The target was the bacterial YcgL domain-containing protein AXW15_07315, or possibly one domain of it: MKICSVYLSSRKDEMYLYVDKRDKLSKVPEALLEMFGAAKLVMDIPLTAKRKLARVDVDKVVAGLEEKGYYLQMPPPKDDYMLDLHKDRPESGVR

The starting binder was a nanobody of 117 residues: EVQLVESGGGLVQPGGSLTLSCAASGFTFRLSLMAWYRQAPGKKRELVAYILADDVTSYMKSVKGRFTISRDNAKNSVYLQMNSLRAEDTAVYYCAAIPRDDSDLYWGQGTLVTVSS

In silico complex, binder last:
Amino acid sequence: MKICSVYLSSRKDEMYLYVDKRDKLSKVPEALLEMFGAAKLVMDIPLTAKRKLARVDVDKVVAGLEEKGYYLQMPPPKDDYMLDLHKDRPESGVR
Amino acid sequence: EVQLVESGGGLVQPGGSLTLSCAASGFTFRLSLMAWYRQAPGKKRELVAYILADDVTSYMKSVKGRFTISRDNAKNSVYLQMNSLRAEDTAVYYCAAIPRDDSDLYWGQGTLVTVSS
Repeated sequence: MKICSVYLSSRKDEMYLYVDKRDKLSKVPEALLEMFGAAKLVMDIPLTAKRKLARVDVDKVVAGLEEKGYYLQMPPPKDDYMLDLHKDRPESGVR
Repeated sequence: EVQLVESGGGLVQPGGSLTLSCAASGFTFRLSLMAWYRQAPGKKRELVAYILADDVTSYMKSVKGRFTISRDNAKNSVYLQMNSLRAEDTAVYYCAAIPRDDSDLYWGQGTLVTVSS
């Protein structure tokens, strides 16, 4: 059973790295870790879990782990002063 | 195919200014993290600044208050405005991208900035 570890970026809220627990951060390029900053472990998730993760496509995480050994989840785009765009955000895509 | 092409490097006097540009193609630019890194001769490549899809920016301590990163999603371009340049800013500057879709870190070929009297 492969376990996915989830790390939170010290530099930016809602930015996460997903890795194989056994590897920790060893598969993540050094330049990316410099951008990510100090990583705080927030949870471990079994890869057999079928539940949707908030704000991330589980299939993309699995593909990233298999191909590169990590997956970076960036924070969602932030609306600013655009015309009432908070009502047009893809909130229905959260599952 | 991801492509990043930097431009705007050159020779400038201390205290001067330069604007670097990076034209991007081959990925959904508006959803990507864009960044500038630099590498001085004989040193490790270091992060300078990055900008997220929503234009939220972050700067490393070494350039705070002097450099500004920005993006133009209509032109698929990211910029680095460098002011108050110092000799220690001499380096090859690299555009970097992390597309939302694949989380890989991609690099341009770099543009040389020389700050000299």

The site ran from a target helix bearing A31, L32 and M35, across strand residues Y71 and L72, to a loop holding M74 and three prolines. Around it lay the target's charged R11, D13, K60 and K68. All three binder loops, CDR1 to CDR3, touched the target, as did part of the framework. Numbering is sequential along each chain and follows no antibody scheme. Every structure and binding verdict here was computed, not measured.

## Step 1: I98A

The first mutation, I98A, shortened a CDR3 isoleucine that rested on target L32 and L72. The predicted interface was likely worse than that of the starting design. The variant could not be placed reliably, and alanine was presumably too small to fill the space between those leucines.

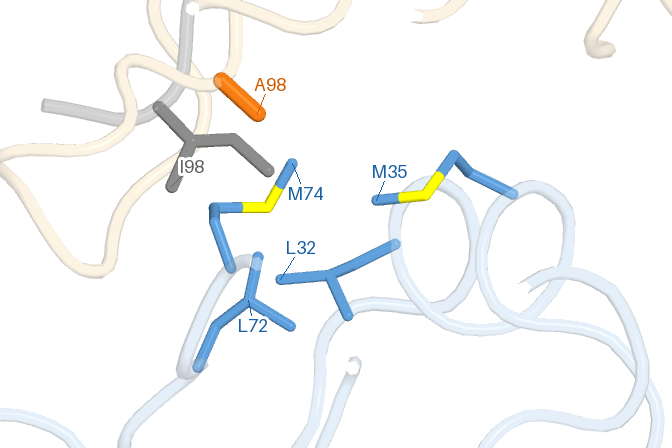
Mutation I98A, with the old side chain in gray, the new one in orange, and target L32, M35, L72 and M74 in blue. Here and below, any dashes link polar atoms that lie close in one sampled model; the text goes by what most predictions agree on, which may be fewer bonds.

## Step 2: I98W and R100W

I98W enlarged that same side chain, while R100W replaced a CDR3 arginine that touched target M74 and hydrogen-bonded to the P75 backbone. Following these mutations, predicted binding was reduced. W98 reached target L32, M35, L72 and M74, and W100 met M74 and P77. However, binder S103 lost a hydrogen bond and binder L105 left the helix, so the added bulk may have displaced its neighbors.

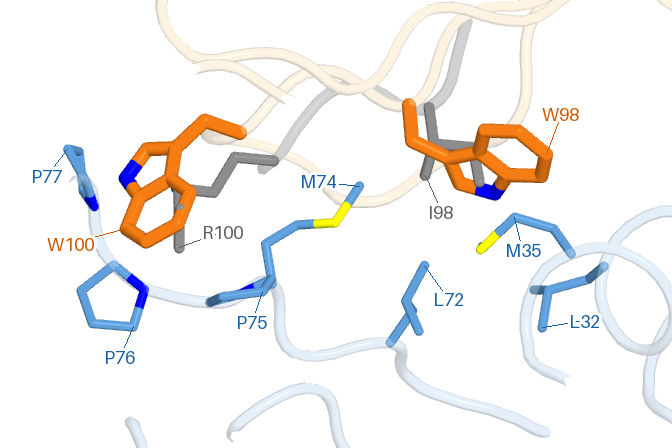
I98W and R100W beside target L32, M35, L72 and M74 to P77.

## Step 3: S103L

S103L changed a CDR3 serine that lay along target Y71 and L72, hydrogen-bonding to Y70 and the L72 backbone. The prediction marked it as affinity-reducing. Leucine kept the contact with target Y71 and made a backbone hydrogen bond to K68, but both original bonds disappeared. A small polar residue probably fitted this strand better.

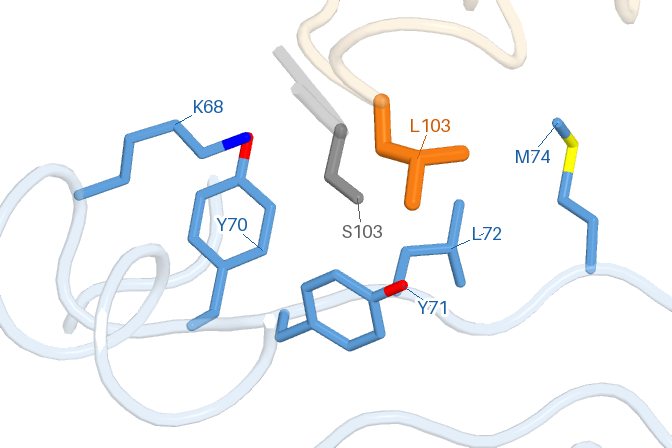
S103L with target K68, Y70, Y71 and L72.

## Step 4: S32I and R100P

S32I altered a CDR1 residue with no steady target contact, and R100P removed the arginine beside target M74 and P75. The variant was predicted to bind far less strongly than the best design so far. No dependable pose emerged. Proline may have distorted CDR3, or isoleucine may have crowded CDR1.

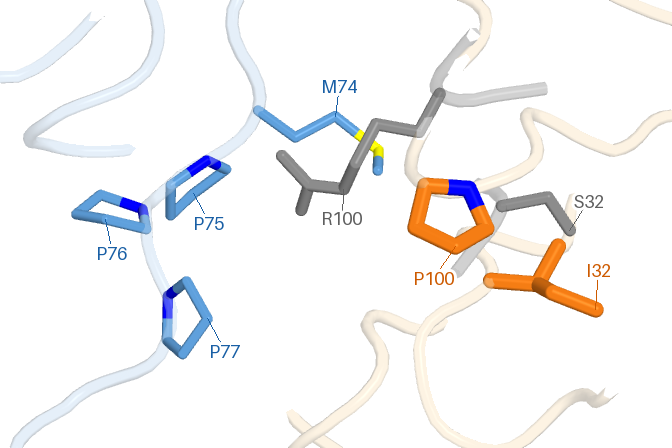
S32I and R100P near target M74 to P77.

## Step 5: I98D

I98D put an acid where isoleucine had met target L32 and L72. The binder was now expected to bind far less readily. Its placement was uncertain, but burying a charge among leucines would plausibly cost a great deal.

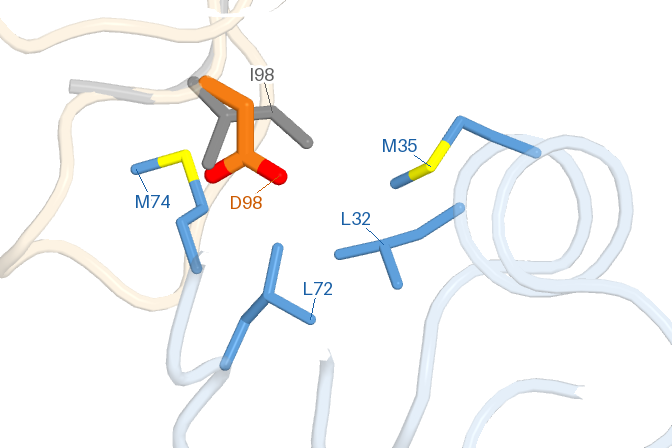
I98D laid onto the earlier pose, with target L32, M35, L72 and M74.

## Step 6: L52P and D54I

Over in CDR2, L52P and D54I replaced residues that touched target K12 and K78, respectively. The modeled interface was likely equal to that of the best design so far, which remained the start. Neither new residue held a steady contact. Binder I98 gained target M35 and binder D104 hydrogen-bonded to target Y70, perhaps offsetting the losses.

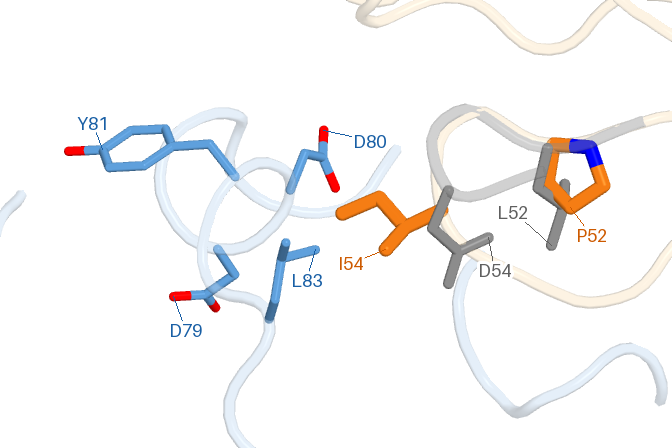
L52P and D54I, with the old binder laid onto the new pose, near target D79, D80, Y81 and L83.

## Step 7: D104E and L105W

D104E lengthened the CDR3 acid beside target K68, and L105W enlarged the leucine on target A31 and L32. Predicted binding was greatly reduced. With no reliable pose, we could only suspect that tryptophan was too large for the space against the helix, though glutamate may have contributed.

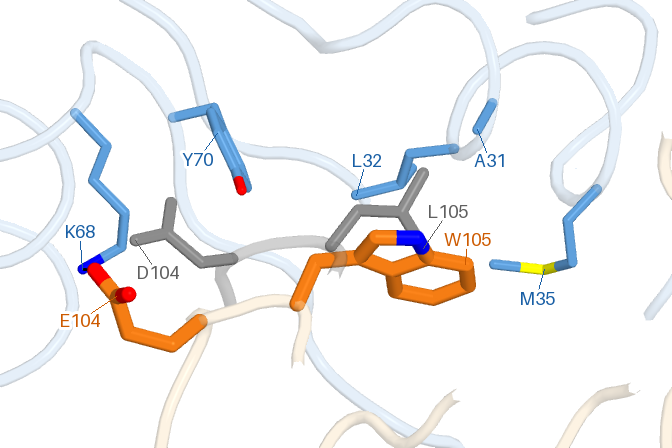
D104E and L105W with target A31, L32, M35, K68 and Y70.

## Step 8: D54E

D54E added one carbon to the CDR2 aspartate that leaned on target K78. The computed verdict was affinity-enhancing, and this became the best design so far. Glutamate only grazed target P77, so the contacts did not explain the gain.

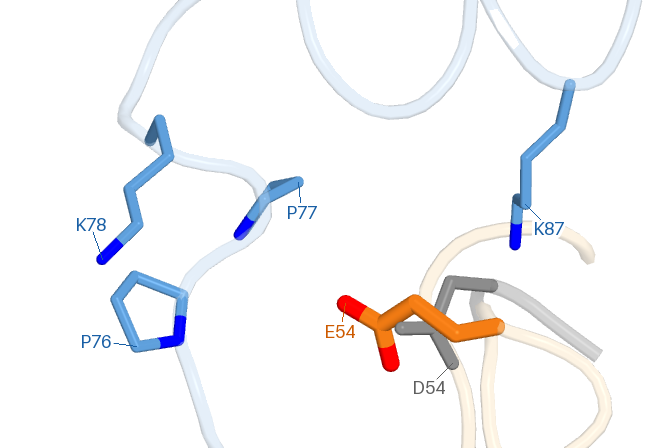
D54E near target P76, P77, K78 and K87.

## Step 9: R100W

With E54 carried forward, R100W came alone, replacing an arginine that here touched target P77 and bonded to the P75 backbone. The variant was predicted to bind about as strongly as the best design so far, and was not kept. Tryptophan settled on target M74, while CDR1 picked up target Y81 and L85. That neutral exchange suggested that I98W had been the trouble in step 2.

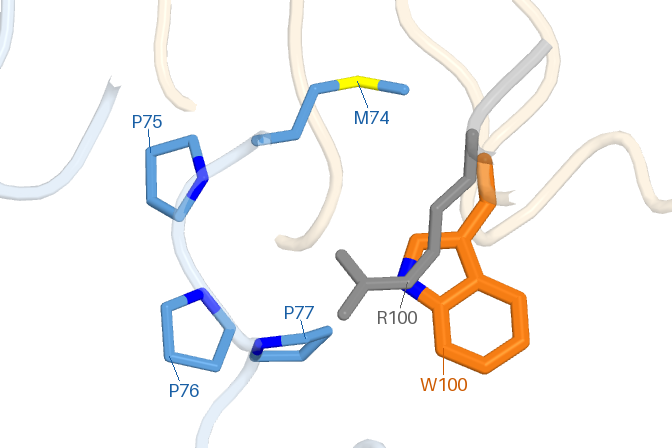
R100W beside target M74 to P77.

## Step 10: S58F and I98L

S58F replaced a CDR2 serine that brushed target R11, and I98L reshaped the side chain on target L32, L72 and M74. The binder was expected to bind as before, so neither was retained. F58 lay against target R11, while L98 kept L72 and M74 but lost L32. A gain and a loss may have canceled.

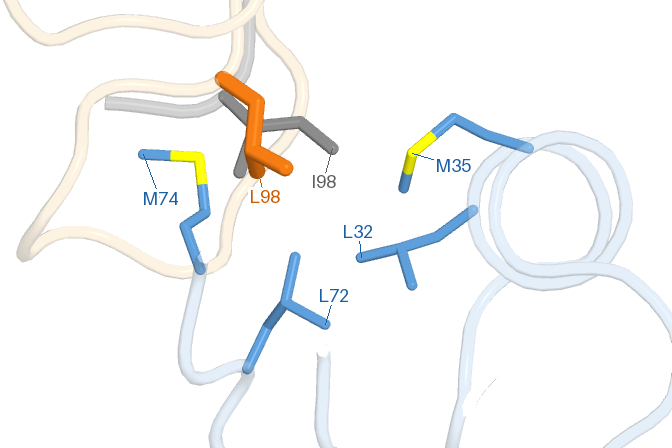
I98L among target L32, M35, L72 and M74.

## Step 11: R30G and L52Y

R30G removed a CDR1 side chain with no steady partner, and L52Y enlarged the leucine next to target K12. The predicted interface was likely worse than that of the best design so far. Glycine held no contact, while tyrosine met target M74 and P75 and hydrogen-bonded to the P75 backbone. Those added contacts left the decline unexplained.

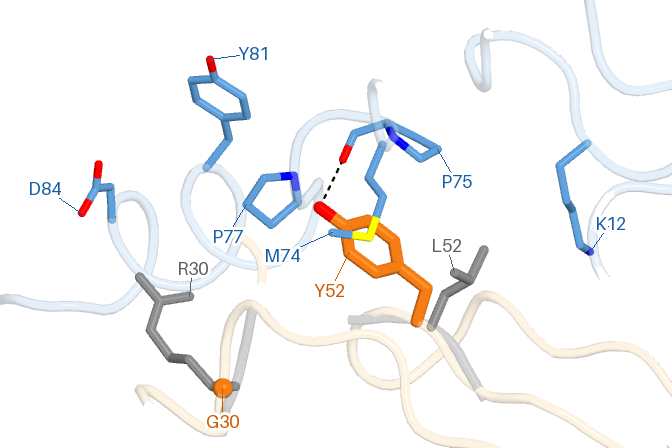
R30G and L52Y with target K12, M74, P75, P77 and Y81.

## Step 12: L33V

L33V shortened a CDR1 leucine that spanned target M35 and M74. Following this mutation, modeled binding was reduced. Valine held on to target M74 alone, and apparently lacked the reach to cover both methionines.

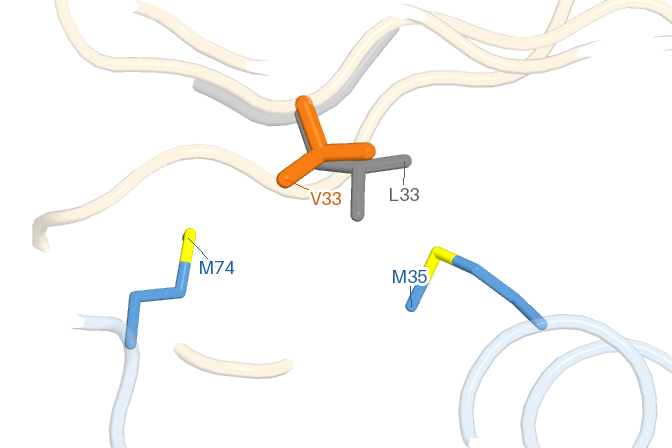
L33V beside target M35 and M74.

## Step 13: I98N and L105D

I98N and L105D made two CDR3 residues polar. The first had touched target L32, L72 and M74, and the second A31 and L32. The pair was predicted to be strongly affinity-reducing. No trustworthy pose remained, probably because groups that prefer water suited this hydrophobic patch poorly.

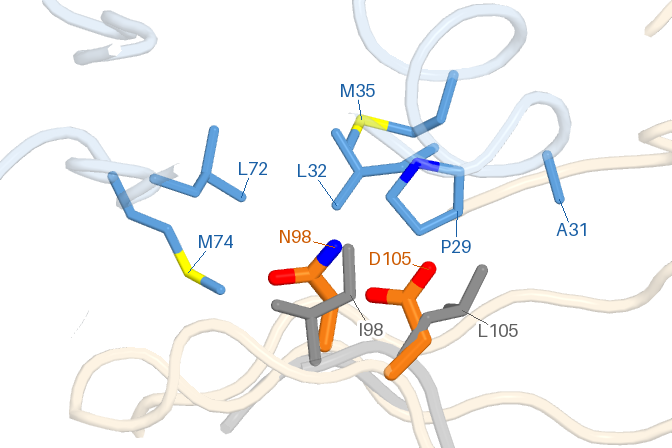
I98N and L105D laid onto the earlier pose, with target A31, L32, M35, L72 and M74.

## Step 14: L31E and L33H

In CDR1, L31E changed a leucine that skimmed target M74 and P77, and L33H changed the one on M35 and M74. The variant seemed, by prediction, to bind about as strongly as the best design so far, and was set aside. The pose shifted, with E31 grazing target M74, and H33 touching M74 and hydrogen-bonding to D13. Binder S103 lost both its hydrogen bonds, suggesting a trade between two parts of the site.

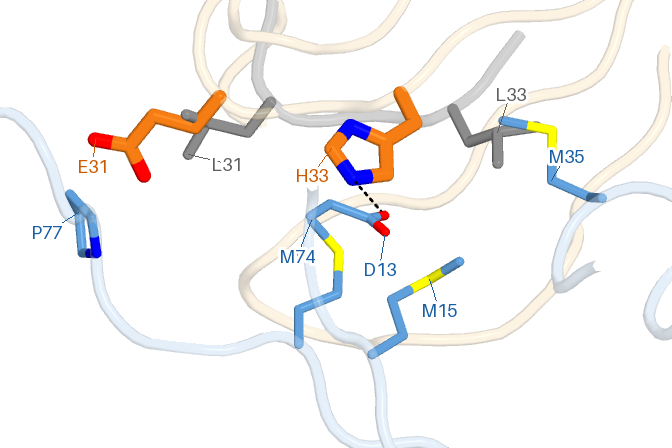
L31E and L33H with target D13, M15, M35, M74 and P77.

## Step 15: D104T

D104T swapped the CDR3 aspartate against target K68 for a neutral threonine. The binder was now predicted to bind more readily, and T104 joined E54 in the best design so far. Threonine kept that contact and added a hydrogen bond to the lysine, while binder Y50 gained target R11. A well-placed hydrogen bond may have been worth more than a charge that had formed no salt bridge.

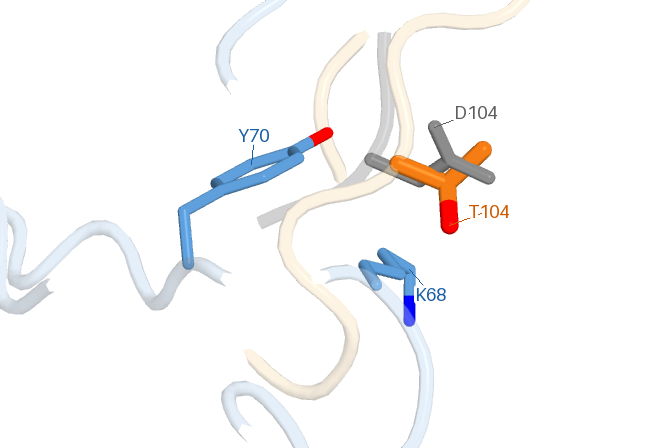
D104T beside target K68 and Y70.

## Step 16: Y50R and P99N

Y50R replaced a CDR2 tyrosine resting on target R11 and M35, and P99N a CDR3 proline in faint contact with target M74. The computed interface was likely equal to that of the best design so far, which stayed unchanged. R50 formed a salt bridge with target D13 and bonded to the M35 backbone, but repulsion from target R11 may have offset this. N99 remained at the margin.

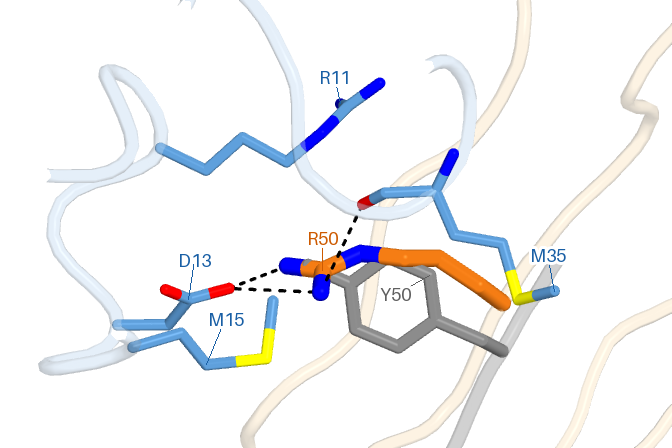
Y50R among target R11, D13, M15 and M35.

## Step 17: E54N and S58F

E54N neutralized a glutamate that touched target P77 and sat near the like-charged D79, while S58F replaced a serine now hydrogen-bonded to target R11. Predicted binding was enhanced, and both mutations were carried forward. N54 lay on target P75 and P77, F58 lay on R11, and binder R30 gained a salt bridge with target D80. Relief of repulsion and a ring against the arginine could each have helped, but neither mutation was tested alone.

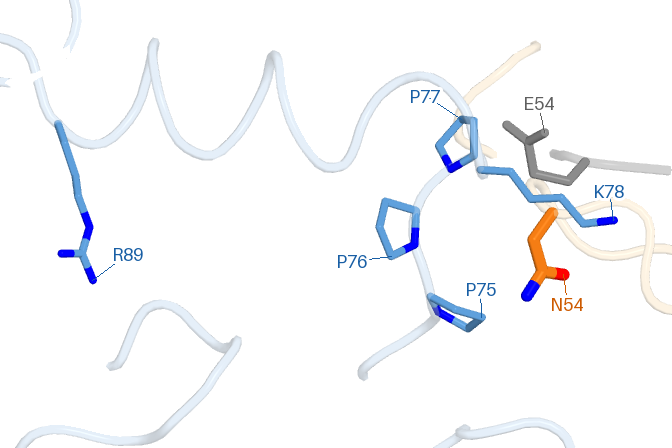
E54N near target P75, P76, P77 and K78.

## Step 18: F58N

F58N exchanged that ring on target R11 for a small amide. The prediction was affinity-neutral, and phenylalanine stayed. Asparagine also rested on target R11, so this contact did not appear to need an aromatic ring.

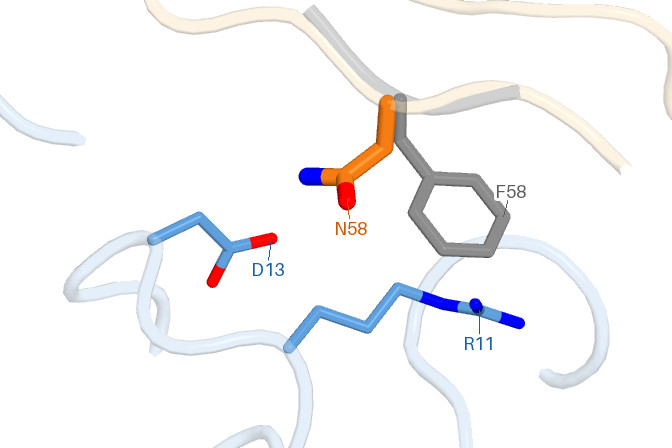
F58N beside target R11 and D13.

## Step 19: L33K and D102E

L33K put a charge where leucine touched target M15, M35 and M74, and D102E lengthened a CDR3 acid salt-bridged to target K68. The variant was predicted to bind far less strongly than the best design so far. K33 still lay among the three methionines, while E102 had no steady partner. Both the buried charge and the broken salt bridge were plausible causes.

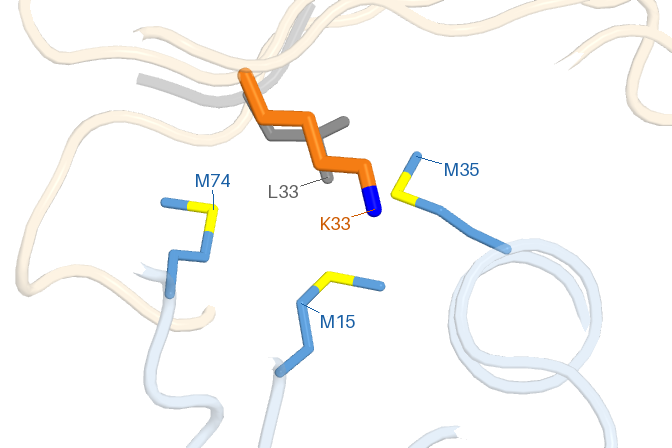
L33K among target M15, M35 and M74.

## The final design and the site

So the best design overall came from step 17. It differed from the start by D54N, S58F and D104T, and was predicted to bind far better, through a confidently modeled interface.

Its sequence was: EVQLVESGGGLVQPGGSLTLSCAASGFTFRLSLMAWYRQAPGKKRELVAYILANDVTFYMKSVKGRFTISRDNAKNSVYLQMNSLRAEDTAVYYCAAIPRDDSTLYWGQGTLVTVSS

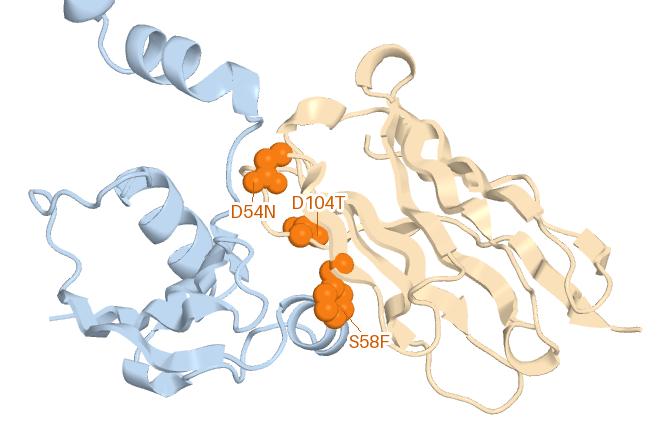
The whole final complex, with the target in pale blue, the binder in pale orange, and side chains that differ from the start as orange spheres.

What, then, did this target want from a binder? At the center, the predictions favored medium-sized hydrophobic side chains: binder L33 among the target's methionines, I98 against target L32, L72 and M74, and L105 on target A31. The binder's framework residues Y37, L47 and W107 also met the helix, though they were never varied.

Around that center, they favored small polar residues in CDR3, with binder S103 bonded along the target strand, T104 and D102 engaging target K68, and D101 paired with target K60. CDR2 was more forgiving, and did best with neutral asparagine at 54 together with phenylalanine or asparagine at 58.

The predictions argued against shrinking binder positions 33 or 98, placing an acid at 98, or putting leucine at 103. Less certainly, since these came in pairs, they disfavored charge at 33 or 105, tryptophan at 98 or 105, and proline at 100.